Student: The target is a YggU family protein from Blumeria, or possibly one domain of it: MFTTPYRKISAIKYIGNRILLQCQIKTGVAMVRSGIISVSDDQVKIGVIAQPRDSEANSEVCRVLSELFKCPMSDVEIVRGHKSRVKRLAIMQIGVKWGDNVEKITTEIRNKLEQAVNK

The starting nanobody, numbered sequentially along its chain, is: QVQLVESGGGSAQPGGSLRLSCAVSGSIDNLQFVGWFRQAPGKQRELVARINAVLNLINYADSVKGRFTISRDNGWNTVYLQSNSLKPEDSAVYYCNVIALGPGGRGNDEYWGQGTQVTVSS

Predicted complex (target, then binder):
Amino acid sequence: MFTTPYRKISAIKYIGNRILLQCQIKTGVAMVRSGIISVSDDQVKIGVIAQPRDSEANSEVCRVLSELFKCPMSDVEIVRGHKSRVKRLAIMQIGVKWGDNVEKITTEIRNKLEQAVNK
Amino acid sequence: QVQLVESGGGSAQPGGSLRLSCAVSGSIDNLQFVGWFRQAPGKQRELVARINAVLNLINYADSVKGRFTISRDNGWNTVYLQSNSLKPEDSAVYYCNVIALGPGGRGNDEYWGQGTQVTVSS
């Protein structure tokens, strides 16, 4: 049995009070192109103005997500890939569970991200 | 500054209905959550219903599911709680609650109204 991998990384995951995003970061973009570039099944592509290997790229990624989800910067954390263009981001929700329908919750998160594309 | 004023409380018979309103004034540009809590004498304040304003998601306490409906107008100037099939255990002071992102994204600001009493005859 193997036609499905043991681990499949989804672009969006909701666990407990966290939103988890699998992101690919494109650095050095013009300001008008910064923000959410695209959303696929396995990644969220985010453009930032900071250059490659610039320490400010991580802060800029967190700011993009902080502004989109209307949450403080302290609620956004890079949990993997601090020095990589491929990053896993966690966004804390304020201590309230949104029910047990993870698929609906994930869909609304995807809708929010997709509405921000080309903004 | 956000200010919240509840109205619509009062007395009801079991099985009756009440519609609670919360007037929201002030700066509402960065709303995260808007909701209703309640507190009965001698009990902890508990969530009744809450809207995630960012994701358009609604959560209800299990004790009110199917009986209560939270809603709001398009501008978030008024938030409602339609409370149907009322039971004596629904008797409490009901509070409107708002959580919004503070100035400069520094943190969350939490606001409460003064409350409105709901009393359901036993």

Tutor: All the structures and binding effects we discuss are computed, not measured.

Student: What does Ile51→Pro do in the binder's CDR2?

Tutor: Predicted binding is far weaker, and the mutant has no reliable placement on the target. Ile51 makes no steady target contact, so lost contacts don't explain this. Proline restricts the backbone and cannot donate a backbone hydrogen bond, which may distort CDR2.

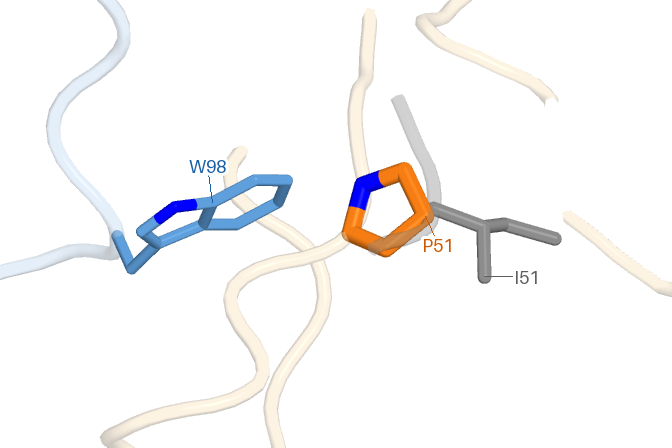
Ile51→Pro overlaid on the earlier pose near target Trp98, with the old side chain gray, the new one orange and target residues blue. In every panel, a dashed line is a polar contact in that particular model; the text follows the consensus of the predictions, so the two can differ.

Student: And Leu55→Tyr, in the same loop?

Tutor: It scores far below the starting design. Leu55 rests against the target's Phe69 and Ile109, while the tyrosine mutant finds no dependable binding mode. A rigid ring with a polar tip may fit this hydrophobic patch poorly.

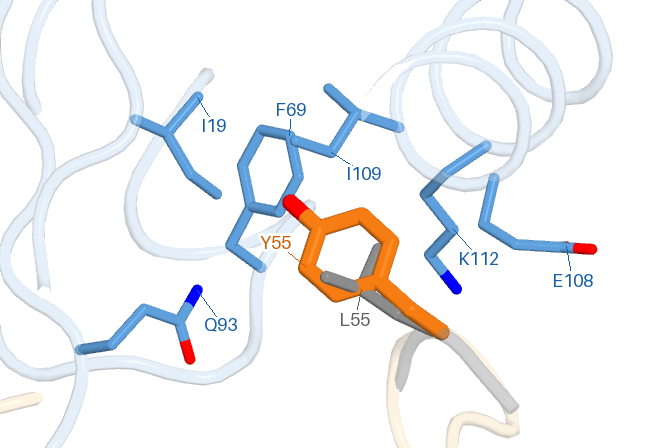
Leu55→Tyr overlaid on the earlier pose, near target Phe69, Ile109 and Lys112.

Student: How does Asn52→Arg fare in CDR2?

Tutor: It is predicted to diminish binding sharply. Asn52 only grazes the target's Gln93, and with arginine the complex becomes uncertain. Perhaps a positive charge is unwelcome near the target's Lys97 and Trp98.

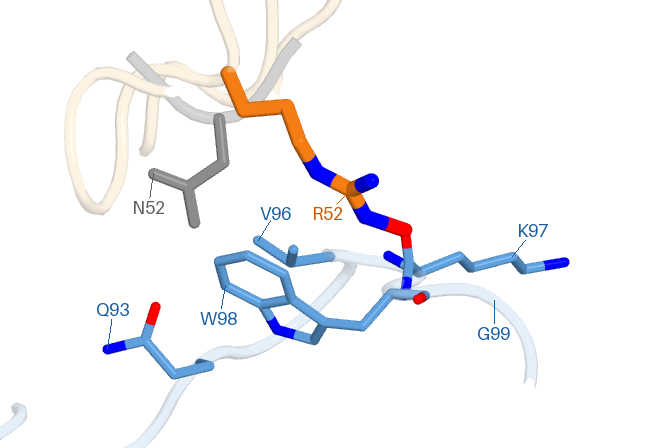
Asn52→Arg with target Gln93, Lys97 and Trp98.

Student: What about Leu57→Gly, further along CDR2?

Tutor: That is expected to hurt badly. Leu57 lies against Ile105 on a target helix, and without it no convincing arrangement emerges. Glycine removes the hydrophobic side chain and loosens the backbone, and either could matter.

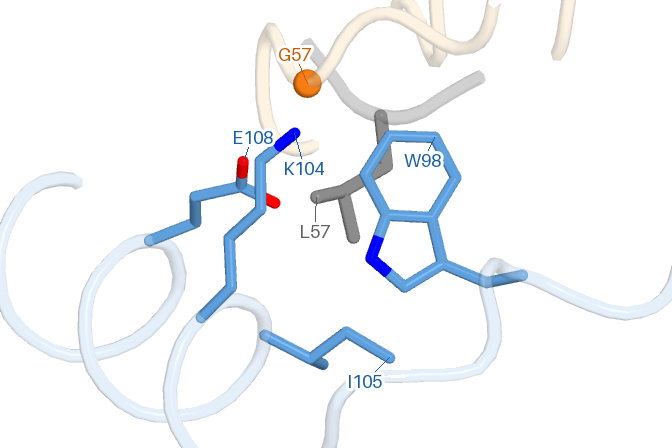
Leu57→Gly with target Trp98, Lys104, Ile105 and Glu108.

Student: Suppose we combine Phe33→Met in CDR1, Val54→Thr in CDR2 and Gly105→Glu in CDR3.

Tutor: Predicted binding is much weaker, with no trustworthy model of the complex. Originally, Phe33 meets the target's Ile94, Val54 nestles against its Phe69, Lys70 and Lys112, and Gly105 skims its Pro72 and Met73. Threonine adds polarity at a largely nonpolar contact, and glutamate adds charge, but no single substitution can be blamed.

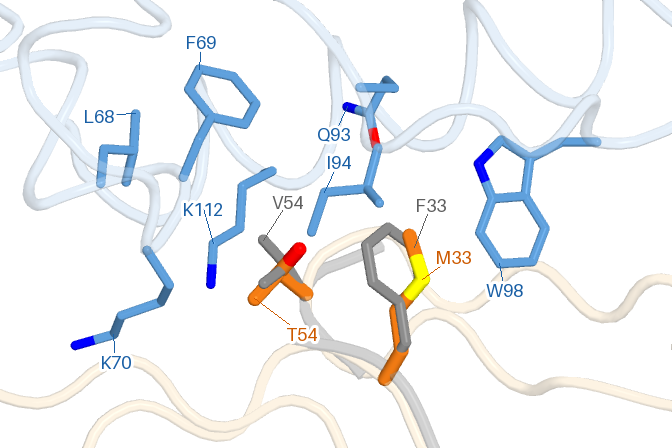
Val54→Thr and Phe33→Met overlaid on the earlier pose, near target Phe69, Lys70, Ile94 and Lys112.

Student: What happens with Asn52→Tyr?

Tutor: It scores about level with the starting design, which remains the best design so far. In place of asparagine's faint contact with target Gln93, tyrosine hydrogen-bonds to the backbone of target Phe69 and leans on Trp98. Meanwhile, the binder's Leu55 loses Phe69, so gains and losses may cancel. Since tyrosine is tolerated, bulk alone seems not to explain the arginine result.

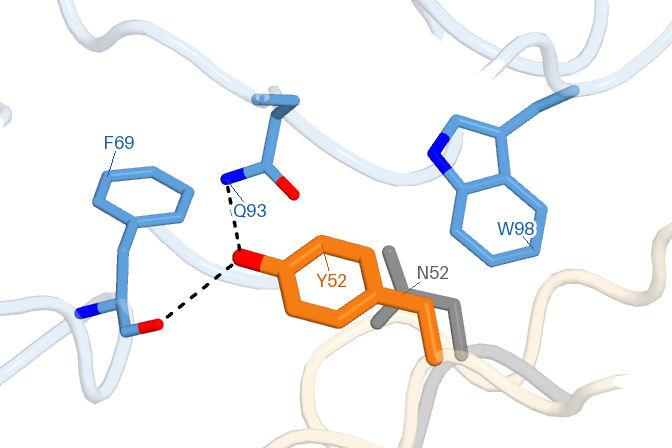
Asn52→Tyr with target Phe69, Gln93 and Trp98.

Student: How about Leu31→Lys in CDR1, with Val54→Phe and, in CDR3, Arg106→Leu?

Tutor: Together they are expected to hurt severely, leaving the binder's position unresolved. Beforehand, Leu31 just brushes the target's Lys70, and Arg106 has no lasting contact. Phenylalanine might crowd valine's place by target Phe69, Lys70 and Lys112, or the new lysine might repel Lys70. This mutant cannot separate those possibilities.

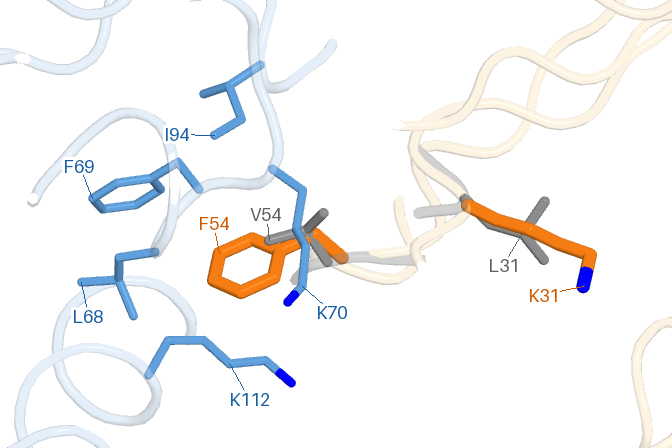
Val54→Phe and Leu31→Lys with target Phe69, Lys70, Ile94 and Lys112.

Student: And Ile51→Phe and Ile58→Leu in CDR2, with Leu101→Met in CDR3?

Tutor: This mutant scores below the best design so far. Phe51 gains a marginal contact with the target's Trp98, and Leu58 grazes that residue as isoleucine did. Met101 keeps leucine's contacts with target Lys70, Cys71 and Pro72. Such similar contacts don't explain the decline.

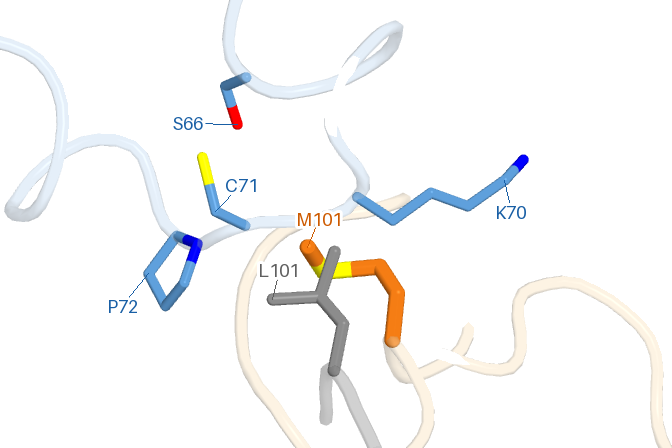
Leu101→Met with target Lys70, Cys71 and Pro72.

Student: What does Leu55→Trp give?

Tutor: Much weaker predicted binding. Leucine's fit against target Phe69 and Ile109 gives way to a complex that cannot be modelled with confidence. Tryptophan is largely hydrophobic, so, as with tyrosine, size or shape may be the difficulty.

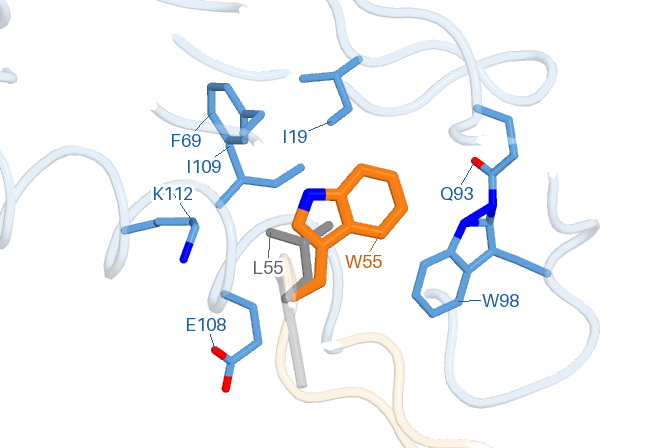
Leu55→Trp overlaid on the earlier pose, near target Phe69, Trp98, Ile109 and Lys112.

Student: What about Ile28→Thr in CDR1?

Tutor: It is predicted to boost binding, and becomes the best design so far. Neither residue makes steady contact with the target, and the binder's Gln32 even loses its hydrogen bond to the backbone of target Lys70. The contacts therefore don't explain the gain, though a smaller, more polar residue might alter how CDR1 sits. We carry Thr28 forward.

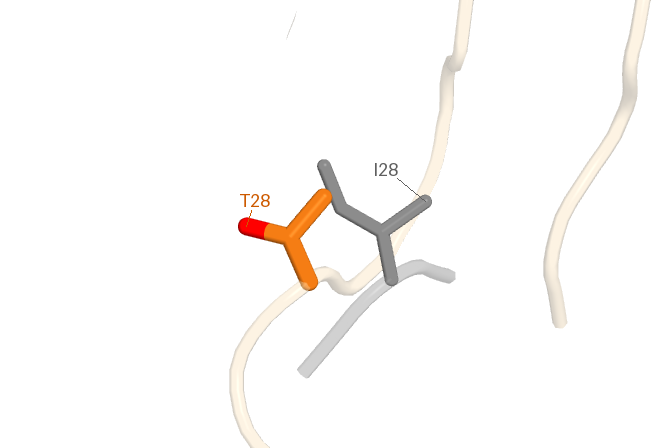
Ile28→Thr, with no target residue close enough to be drawn.

Student: On that background, what does Arg50→Ser do in CDR2?

Tutor: Predicted binding is weaker. Arginine lies along the target's Val96 and Trp98, whereas serine makes no steady contact. The binder's Asn52 also loses a hydrogen bond to target Gln93, Leu57 leaves Trp98, and Asn59 leaves Val96.

In exchange, Gln32 regains its bond to the target's Lys70 backbone, Phe33 meets Val96, and Leu55 meets Trp98. These apparently don't make up for losing a long side chain over that target loop.

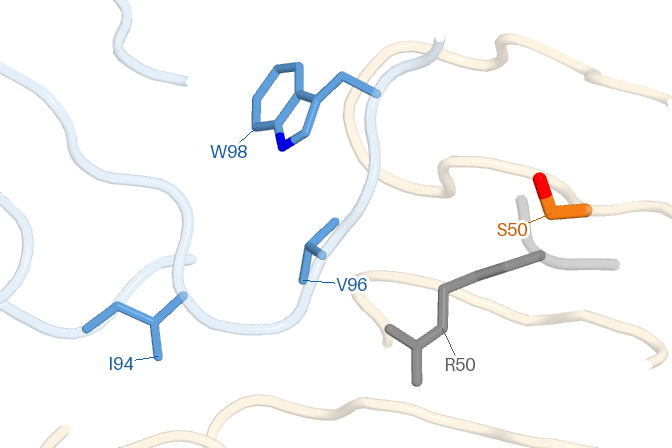
Arg50→Ser with target Ile94, Val96 and Trp98.

Student: And Arg50→Trp?

Tutor: Predicted binding is essentially unchanged, so Arg50 stays. Tryptophan keeps the contacts with target Val96 and Trp98 and adds Ile94, while the binder's Gln32 recovers its bond to the Lys70 backbone. Taken with serine, this suggests that reach and packing surface matter more here than positive charge.

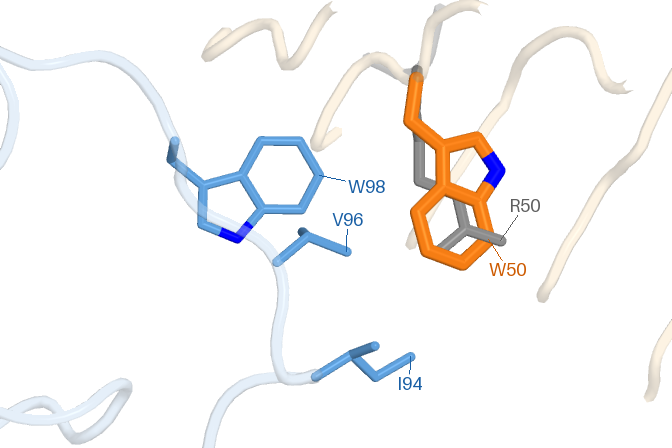
Arg50→Trp with target Ile94, Val96 and Trp98.

Student: How does Leu55→Asp compare?

Tutor: It scores far below the best design so far, where Leu55 contacts the target's Phe69, Glu108, Ile109 and Lys112. The aspartate mutant has no clear docking position. Although Lys112 could offer a salt bridge, burying a negative charge beside hydrophobic residues and Glu108 is probably costly.

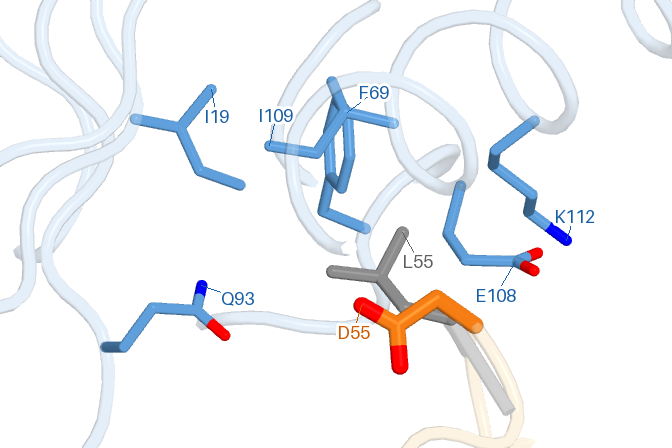
Leu55→Asp overlaid on the earlier pose, near target Phe69, Glu108, Ile109 and Lys112.

Student: What if Gln32→Val in CDR1 comes with Val54→Tyr and Asn59→Tyr in CDR2?

Tutor: They are predicted to diminish binding greatly, and the modelled placement becomes unreliable. Before the substitutions, Gln32 lightly touches target Phe69, Lys70 and Cys71, and Val54 sits against Phe69, Lys70 and Lys112. Asn59 contacts target Val96, Lys97 and Trp98, hydrogen-bonding to the Lys97 backbone. Either tyrosine could disturb a close fit, but neither is tested alone.

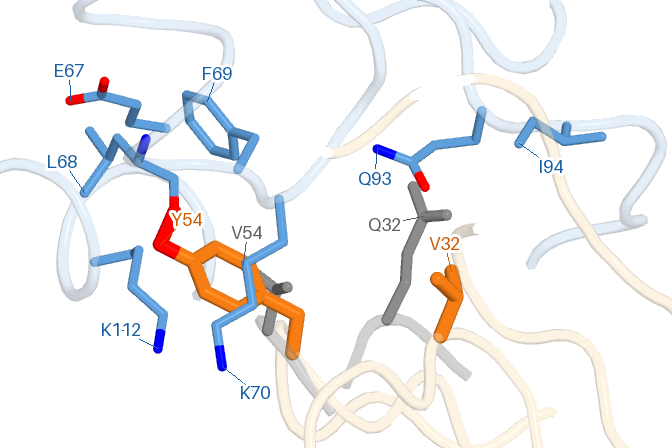
Val54→Tyr and Gln32→Val with target Phe69, Lys70, Ile94 and Lys112.

Student: And Asn59→Met, with Gly105→Thr and Arg106→Asp?

Tutor: Predicted binding is far weaker, with no credible complex to inspect. Methionine lacks the amide with which Asn59 can bond to the target's Lys97 backbone. In CDR3, Gly105 shares a backbone hydrogen bond with target Met73, and Arg106 skims Pro72. Branched threonine or the charge reversal might unsettle that loop, but the cause remains open.

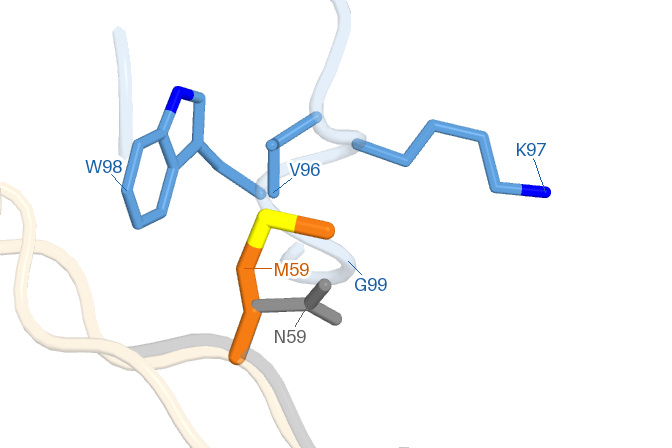
Asn59→Met overlaid on the earlier pose, near target Val96, Lys97 and Trp98.

Student: What does Leu55→Phe do?

Tutor: It is expected to hurt, though less than the other substitutions here. Phenylalanine retains leucine's contacts with target Phe69, Glu108, Ile109 and Lys112, and also reaches Ile19. Touching more of the target need not mean fitting it better. The site seems to prefer leucine's compact, nonpolar shape to either a ring or a charge.

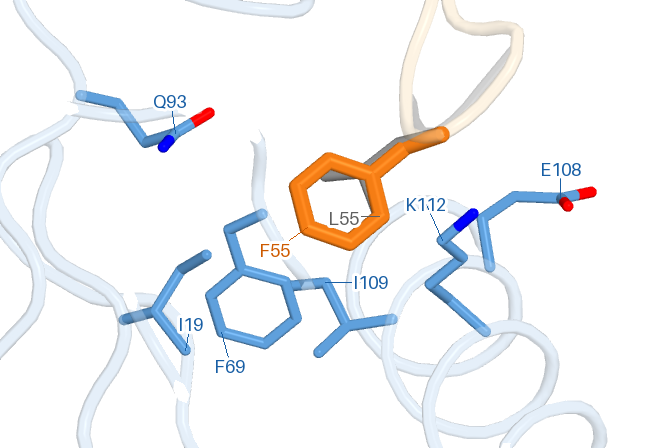
Leu55→Phe with target Ile19, Phe69, Glu108, Ile109 and Lys112.

Student: How about Phe33→Leu, Asn52→Ser and Gly105→Leu together?

Tutor: Predicted binding is stronger, making this the best design so far. Leu33 keeps phenylalanine's contacts with target Ile94 and Trp98. Ser52 stays against Trp98 but gives up the hydrogen bond to Gln93. Leu105 preserves the backbone bond with target Met73 and adds side-chain packing against Glu67 and Met73.

Elsewhere, the binder's Gln32 regains its bond to the target's Lys70 backbone and meets Ile94, while Arg50 loses Trp98. The added packing in CDR3 is a plausible contributor, but the credit belongs to the combination.

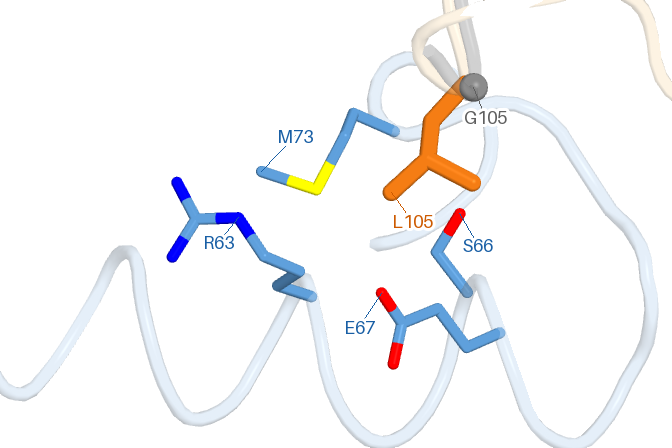
Gly105→Leu with target Arg63, Ser66, Glu67 and Met73.

Student: Which design is best overall?

Tutor: The one carrying Ile28→Thr, Phe33→Leu, Asn52→Ser and Gly105→Leu. Its predicted binding is far stronger than the starting design's, with moderate confidence in the modelled interface. Its sequence is: QVQLVESGGGSAQPGGSLRLSCAVSGSTDNLQLVGWFRQAPGKQRELVARISAVLNLINYADSVKGRFTISRDNGWNTVYLQSNSLKPEDSAVYYCNVIALGPGLRGNDEYWGQGTQVTVSS

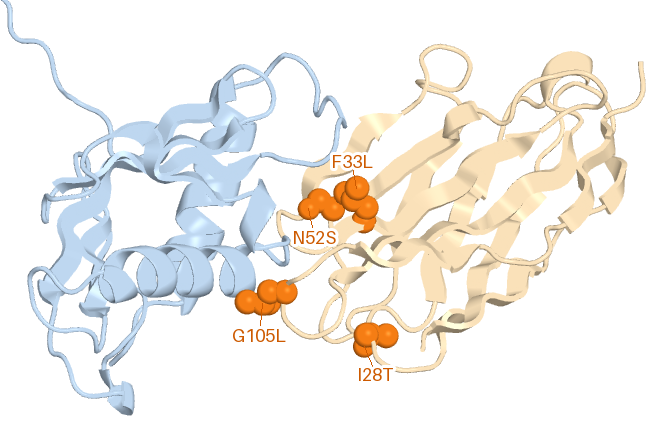
The final complex, with the target pale blue, the binder pale orange and side chains that differ from the start as orange spheres.

Student: So what does this target want from a binder?

Tutor: The predictions favor compact hydrophobic side chains at the core. Binder Leu55 meets target Phe69 and Ile109, while Leu57 meets Trp98, Lys104, Ile105 and Glu108. Val54, against target Phe69, Lys70 and Lys112, also looks worth keeping, although it is only ever replaced in combinations.

The target's Ile94 and Trp98 form another patch, covered by binder Leu33, with Ile99 on Ile94 and Ser52 on Trp98. In CDR3, Leu101 covers target Lys70, Cys71 and Pro72, Asn108 meets Pro72, and Leu105 lies against Glu67 and Met73.

Hydrogen bonds complete the modelled interface: binder Asp29, Asn30 and Gln32 to target Lys70, Asn59 to the Lys97 backbone, and Leu105's backbone to that of Met73. The predictions also favor threonine over isoleucine at binder position 28, and a large side chain at 50. They argue against rings or a negative charge at 55, glycine at 57, arginine at 52, proline at 51 and serine at 50.